# Antibody recognition of a bacterial HTH cro/C1-type domain

The surface this antibody Fv covers on its target, a bacterial HTH cro/C1-type domain-containing protein, is a patchwork of helices and adjoining loops. It mixes charged side chains with hydrophobic patches and exposed backbone.

Target sequence: MKNSIKVERARHDLTQEALAERLGVSRQTINSMEKGKYVPSTVLALKLADVFGVGVEALFALEESDWQKG

Starting design: VH: QVQLVQSGAEVKKPGASVKVSCKASGYTSTRIAINWMRQAPGQGLEWMGWINKWLDRITYADKFQGRVTFTLDTSISTAYMELSRLRSDDTAVYYCARQDFGGRSQALDYWGQGTLVTVSS VL: DVVMTQSPLSLPVTLGQPASISCRSSQSLLQNGGITYLHWYLQKPGQSPQLLIYLASNRASGVPDRFSGSGSGTDFTLKISRVEAEDVGVYYCMQILHKRYTFGQGTKLEIK

Structure prediction before any mutation:
């Protein structure tokens, strides 16, 4: 799954720590999501979209590998 | 109806400071940033930065860092841009504009009428 | 910084004829989720800029359907299908994706 978290965070001039504070998560969680190492829960994804003022589908995009059995 | 009303024209000498006000009314969204732009005579638009109350962030364009200060008085819905150590090439019309991050566009959708600042000796 | 390059810089047009303005960005304005962070503004003589097209292709409220925007990534076009006298002014493209927002140089549309 691709995401635009880093791009949207930078566009809003937020540090990872500032974004983490607003979402009630650790900075490491933000960093892991940006690197694609952590897929957020539905609630966290909705919170991210709300902070950035974009739709969830504009913040996250499926890739072909997401349809593979895992 | 959203309106942004700016303070009147100013004439300044080099080395002085100017403070332009931008009073907002008719807001229905809380996710507002006030952006500041300028336009020198016969020239294009130049972004100076923004103040974002909702995210508690202020961003200055690199060119203006150290000379410009954005402030916001929420009690009277008024944003301020103060530019110090004025030079003759700071002569321009200064604009404020609303950016609504809660809207689909996230564009600068409403602009003030502009404030002419003339810097001459 | 992202450089926005418009062409032409001066555009004389006969009333009722189409007009086309190009804008090129030095970096992509497309983010992974499909948002293209490019806007078009019109500054009519003696007025503040007004929003025409947002996110490359969406008309702002009250903008006539003779205005259309297209493009993605780095190459963008604003088209006016039939130019009217009220369309005179300077058109700016603007990016809001990268480090600081930047405008193109402007395209002055005039009736000839």
């Amino acid at each position: 799954m691709k995401n635009s978290i880093k791009v949207e965070r930078a566009r809003h001039d937020l540090t990872q720590e500032a974004l983490a504070e607003r979402l009630g998560v650790s900075r490491q969680t933000i960093n892991s999501m940006e690197k694609g190492k952590y897929v957020p829960s539905t609630v966290l994804a909705l919170k991210l979209a709300d902070v950035f003022g974009v739709g969830v589908e504009a913040l996250f995009a499926l890739e072909e590998s997401d349809w593979q059995k895992g | 109806q959203v309106q942004l009303v700016q303070s009147g024209a100013e004439v300044k000498k080099p080395g002085a400071s100017v403070k332009v006000s931008c009073k907002a009314s008719g807001y229905t969204s809380t996710r507002i940033a006030i952006n500041w732009m300028r336009q020198a005579p016969g020239q294009g638009l130049e972004w100076m930065g923004w103040i974002n109350k909702w995210l508690d962030r202020i961003t200055y364009a690199d060119k203006f860092q150290g000379r410009v200060t954005f402030t916001l008085d929420t009690s009277i819905s008024t944003a301020y841009m103060e530019l110090s150590r004025l030079r003759s090439d700071d002569t321009a019309v200064y604009y404020c504009a609303r950016q609504d991050f809660g809207g689909r566009s996230q564009a600068l959708d409403y602009w003030g009428q502009g404030t002419l600042v003339t810097v001459s000796s | 910084d992202v450089v926005m390059t418009q062409s032409p810089l001066s555009l004389p047009v006969t009333l009722g004829q189409p007009a086309s303005i190009s804008c090129r960005s030095s970096q992509s304005l497309l983010q992974n989720g499909g948002i293209t962070y490019l806007h078009w503004y019109l500054q009519k003589p003696g007025q503040s800029p007004q929003l025409l097209i947002y996110l490359a292709s969406n008309r702002a409220s009250g903008v006539p359907d003779r205005f259309s925007g297209s493009g993605s990534g780095t190459d963008f076009t604003l088209k006016i299908s039939r130019v009217e006298a009220e369309d005179v002014g300077v058109y700016y493209c603007m990016q809001i994706l990268h480090k600081r927002y930047t405008f193109g140089q402007g395209t002055k549309l005039e009736i000839k």

All structures and outcomes here are computed predictions, untested by experiment. Numbering runs sequentially along each chain. Each design is built on, and compared with, the best so far, called the incumbent.

## Light-chain Gly33 to Asp

The prediction for light-chain Gly33 to Asp is a large setback. In CDR-L1, the glycine backbone hydrogen-bonds to target Ser4. The variant cannot be placed reliably, so poor tolerance of added bulk or charge is only an inference.

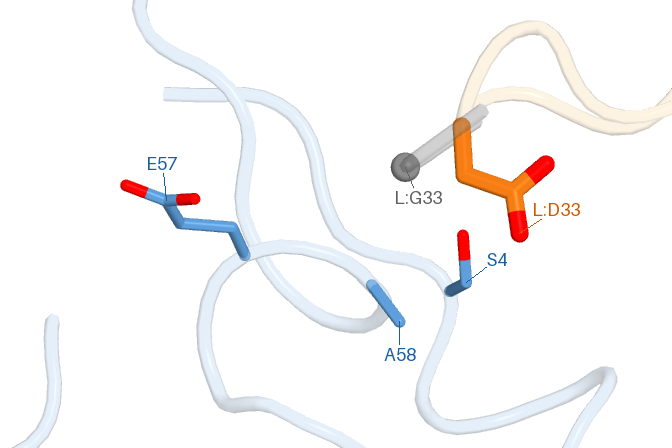
Light-chain Gly33 to Asp near target Ser4, Glu57 and Ala58, with the old side chain gray, the new one orange and target residues blue. Here and below, any dashes link polar atoms that lie close in one sampled model; the text goes by what most predictions agree on, which may be fewer bonds.

## Heavy-chain Trp54 to Tyr

When heavy-chain Trp54 to Tyr is introduced, predicted binding holds steady. This CDR-H2 position keeps its backbone hydrogen bond to target Arg22 but stops packing against target Val51, suggesting that the larger ring is dispensable.

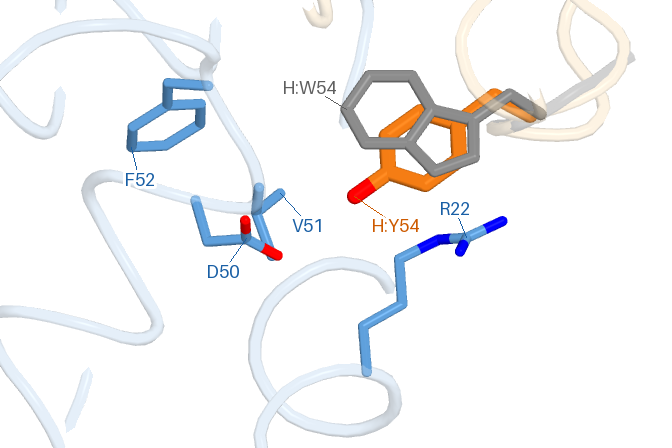
Heavy-chain Trp54 to Tyr near target Arg22, Asp50 and Val51.

## Heavy-chain Ile58 to His, light-chain Tyr37 to Gln

With heavy-chain Ile58 to His and light-chain Tyr37 to Gln, binding is expected to be looser. The isoleucine only grazes target Asp13, whereas the tyrosine hydrogen-bonds to target Glu8 and lies against Glu8 and Arg11. Losing the tyrosine seems the likelier cause, but the substitutions are not separated and the new pose is uncertain.

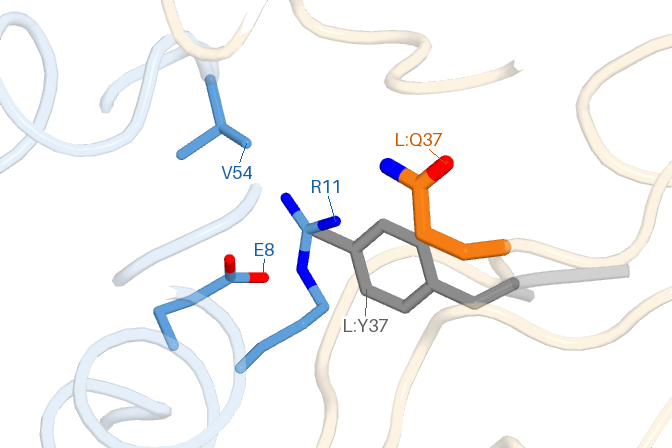
Light-chain Tyr37 to Gln, overlaid on the earlier pose, near target Glu8, Arg11 and Val54.

## Heavy-chain Asp56 to Ser and Arg57 to Tyr

Heavy-chain Asp56 to Ser with Arg57 to Tyr is a predicted setback. In CDR-H2, the aspartate brushes target Arg22, while the arginine forms a salt bridge with target Asp13. Tyrosine cannot supply that charge, a plausible explanation that a double substitution without a dependable pose cannot confirm.

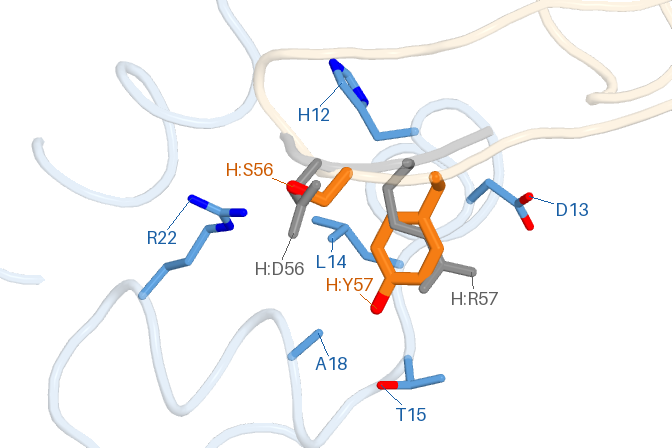
Heavy-chain Asp56 to Ser and Arg57 to Tyr near target Asp13, Leu14 and Arg22.

## Heavy-chain Arg57 to Lys

When heavy-chain Arg57 to Lys enters the incumbent, modelled binding changes little. Lysine gives up a hydrogen bond to the target Asp13 backbone and contact with target Leu14, but preserves the salt bridge. Charge appears to matter most.

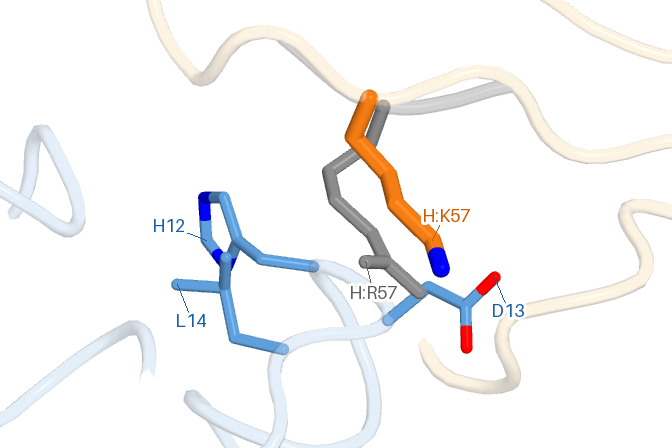
Heavy-chain Arg57 to Lys near target His12, Asp13 and Leu14.

## Light-chain Gln31 to Asn

Light-chain Gln31 to Asn is expected to bind on par with the incumbent. The shorter CDR-L1 amide still hydrogen-bonds to target Glu8. Its lost bonds to target Ser4 and the Ala58 backbone may be worth little, since water competes for such partners.

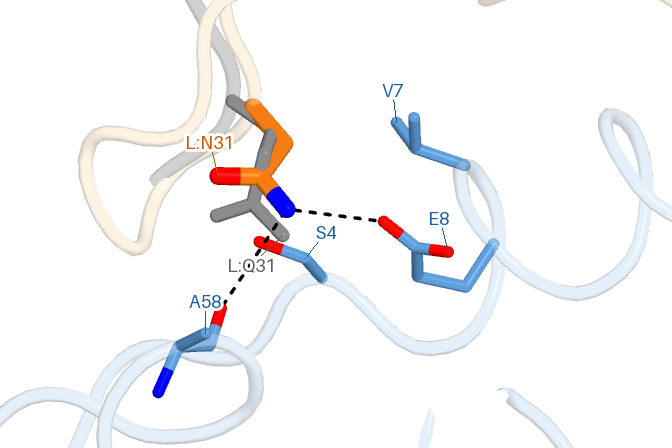
Light-chain Gln31 to Asn near target Ser4, Glu8 and Ala58.

## Heavy-chain Trp54 to Tyr, light-chain Tyr101 to Asn

The prediction for heavy-chain Trp54 to Tyr with light-chain Tyr101 to Asn is a neutral change. The new tyrosine trades packing against target Val51 for a hydrogen bond to target Asp50. The CDR-L3 position loses only a glancing contact with target Arg11. The starting design remains the incumbent.

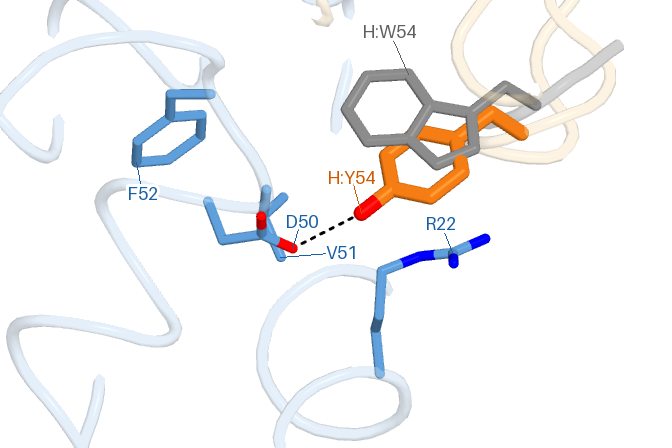
Heavy-chain Trp54 to Tyr near target Arg22, Asp50 and Val51.

## Light-chain Asn32 to Leu

When light-chain Asn32 to Leu is introduced, predicted binding improves greatly. In CDR-L1, asparagine touches target Lys2 and makes hydrogen bonds with Asn3 and Ser4. Leucine packs against these same residues and reaches target Phe60 and Ala61. Burying nonpolar surface probably outweighs the hydrogen bonds lost here and at neighbouring light-chain Gln31. This design becomes the incumbent.

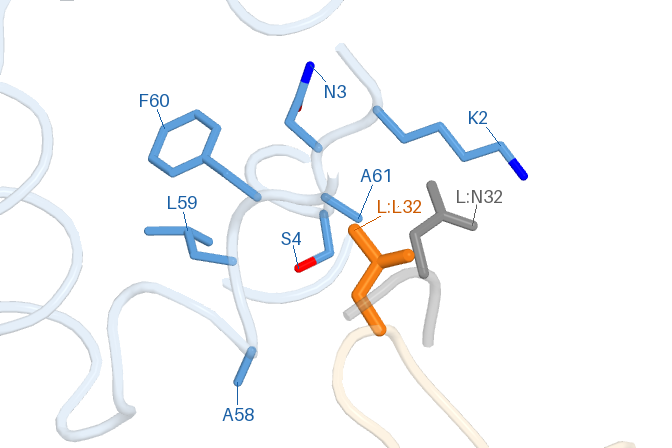
Light-chain Asn32 to Leu near target Lys2, Asn3, Ser4, Phe60 and Ala61.

## Heavy-chain Leu55 to Asp, light-chain Gln31 to Met

Heavy-chain Leu55 to Asp with light-chain Gln31 to Met is expected to loosen binding. The CDR-H2 leucine rests against target His12, Leu14 and Arg22, whereas aspartate offers only a salt bridge to Arg22. Methionine, like glutamine, touches target Val7. The lost leucine packing may be responsible, though neither substitution is tested alone.

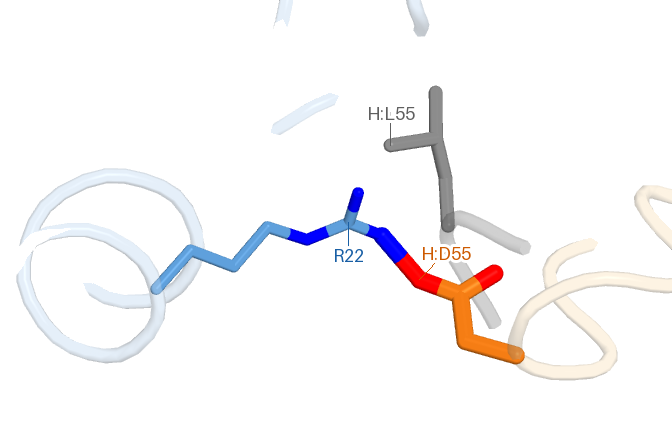
Heavy-chain Leu55 to Asp near target Arg22, with the old binder overlaid on the new pose.

## Heavy-chain Arg57 to Lys, alongside light-chain Leu32

Heavy-chain Arg57 to Lys is again computed to be neutral. The salt bridge to target Asp13 survives, apparently making the bond to its backbone and the contact with target Leu14 expendable.

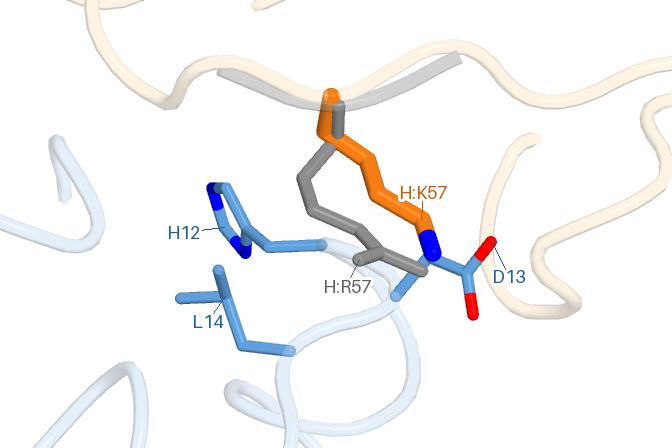
Heavy-chain Arg57 to Lys near target His12, Asp13 and Leu14.

## Heavy-chain Arg57 to Phe

When heavy-chain Arg57 to Phe is introduced, predicted binding declines sharply. The ring settles against target Leu14 and Ala18, but both the salt bridge and the hydrogen bond to target Asp13 disappear. Hydrophobic contact seems a poor replacement for charge pairing here.

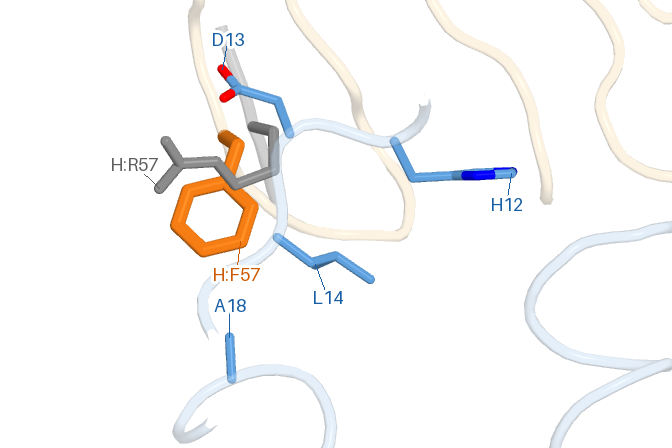
Heavy-chain Arg57 to Phe near target Asp13, Leu14 and Ala18.

## Heavy-chain Trp50 to Pro, light-chain Leu97 to Gly

With heavy-chain Trp50 to Pro and light-chain Leu97 to Gly, binding is expected to be tighter. Proline loses the CDR-H2 tryptophan's contact with target His12, and glycine in CDR-L3 only skims target Arg11, where leucine packs. Meanwhile light-chain Tyr37 gains a hydrogen bond to target Arg11 and packing against Glu8. Removing bulk may let that tyrosine seat better, but neither substitution can be credited alone. Both pass into the new incumbent.

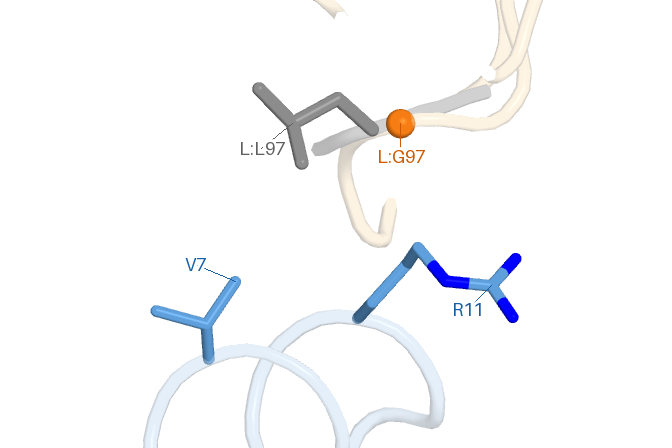
Light-chain Leu97 to Gly near target Val7 and Arg11.

## Heavy-chain Arg57 to Ala

The prediction for heavy-chain Arg57 to Ala is a setback. In this incumbent, arginine pairs with target Asp13 and hydrogen-bonds to the target His12 backbone. Alanine scarcely reaches target His12 and Leu14, again pointing to a need for a long, positive side chain.

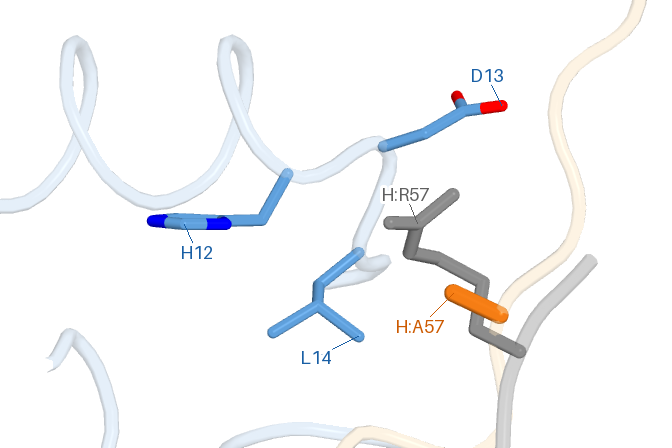
Heavy-chain Arg57 to Ala near target His12, Asp13 and Leu14.

## Heavy-chain Asn52 to Lys

When heavy-chain Asn52 to Lys is introduced, modelled binding improves. The CDR-H2 asparagine has no lasting target contact, while lysine hydrogen-bonds to target His12, presumably through its longer reach. Heavy-chain Trp54 also gains a bond to the target Val51 backbone, and heavy-chain Phe101 meets target Gly53. This design becomes the incumbent.

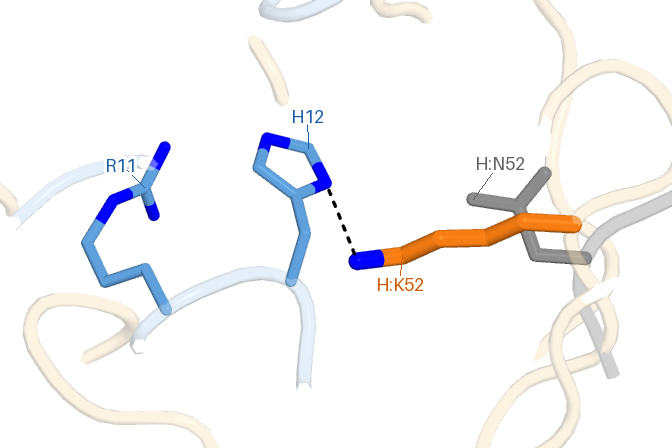
Heavy-chain Asn52 to Lys near target Arg11 and His12.

## Heavy-chain Arg104 to Glu

Heavy-chain Arg104 to Glu is expected to bind more loosely than the incumbent. The CDR-H3 arginine lies along target Gly53 and Val54, whereas glutamate finds no stable partner. Shorter reach, reversed charge or both could be responsible.

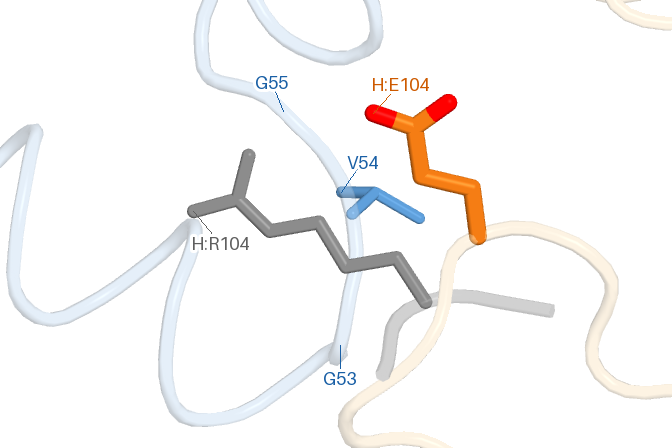
Heavy-chain Arg104 to Glu near target Gly53, Val54 and Gly55.

## Heavy-chain Arg31 to His

Heavy-chain Arg31 to His is predicted to be a neutral change. In CDR-H1, a salt bridge with target Asp50 gives way to packing and hydrogen bonds with that residue's side chain and backbone, apparently an even exchange.

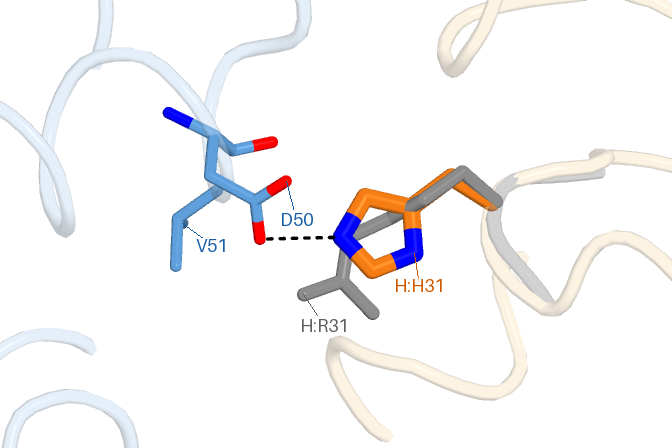
Heavy-chain Arg31 to His near target Asp50 and Val51.

## Heavy-chain Asp56 to Glu

When heavy-chain Asp56 to Glu is introduced, computed binding holds steady. Aspartate hardly meets target Arg22, while the longer glutamate packs against it and forms a salt bridge. The contacts do not explain why no gain follows, and the incumbent stays.

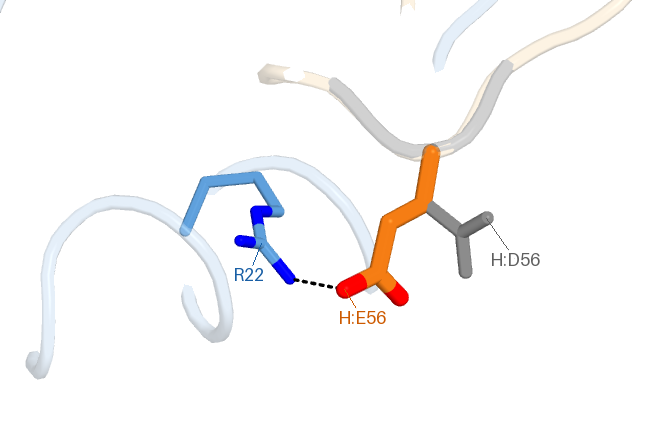
Heavy-chain Asp56 to Glu near target Arg22.

## The resulting design

The best design carries heavy-chain Trp50 to Pro and Asn52 to Lys, with light-chain Asn32 to Leu and Leu97 to Gly. It is predicted to bind far better than the start, and its interface is modelled with confidence.

Final sequence: VH: QVQLVQSGAEVKKPGASVKVSCKASGYTSTRIAINWMRQAPGQGLEWMGPIKKWLDRITYADKFQGRVTFTLDTSISTAYMELSRLRSDDTAVYYCARQDFGGRSQALDYWGQGTLVTVSS VL: DVVMTQSPLSLPVTLGQPASISCRSSQSLLQLGGITYLHWYLQKPGQSPQLLIYLASNRASGVPDRFSGSGSGTDFTLKISRVEAEDVGVYYCMQIGHKRYTFGQGTKLEIK

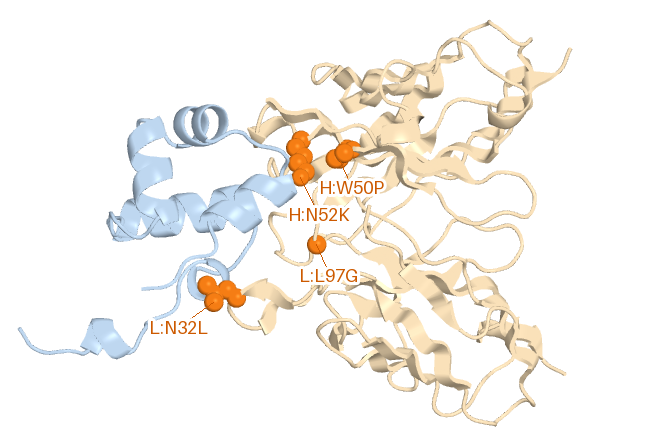
The whole final complex, with the target pale blue, the binder pale orange and side chains that differ from the start as orange spheres.

## What this target wants from a binder

In the light chain, the predictions favor hydrophobic leucine at position 32, against the target loops bearing Asn3 and Phe60. They also support keeping glycine at 33 and, less certainly, tyrosine at 37 beside target Glu8 and Arg11.

In the heavy chain, they favor arginine or lysine at 57 for target Asp13, lysine at 52 for target His12, arginine at 104 along target Gly53 and Val54, and probably leucine at 55. Heavy-chain Pro50 and light-chain Gly97 are supported only as a pair. Heavy-chain positions 31, 54 and 56 and light-chain position 31 tolerate related side chains.

The predictions argue against uncharged residues at heavy-chain 57, and against acidic ones at light-chain 33, heavy-chain 104 and possibly heavy-chain 55. Salt bridges are not interchangeable on this surface: adding one to target Arg22 brings no predicted gain, while every design that gives up the heavy-chain bridge to target Asp13 fares worse.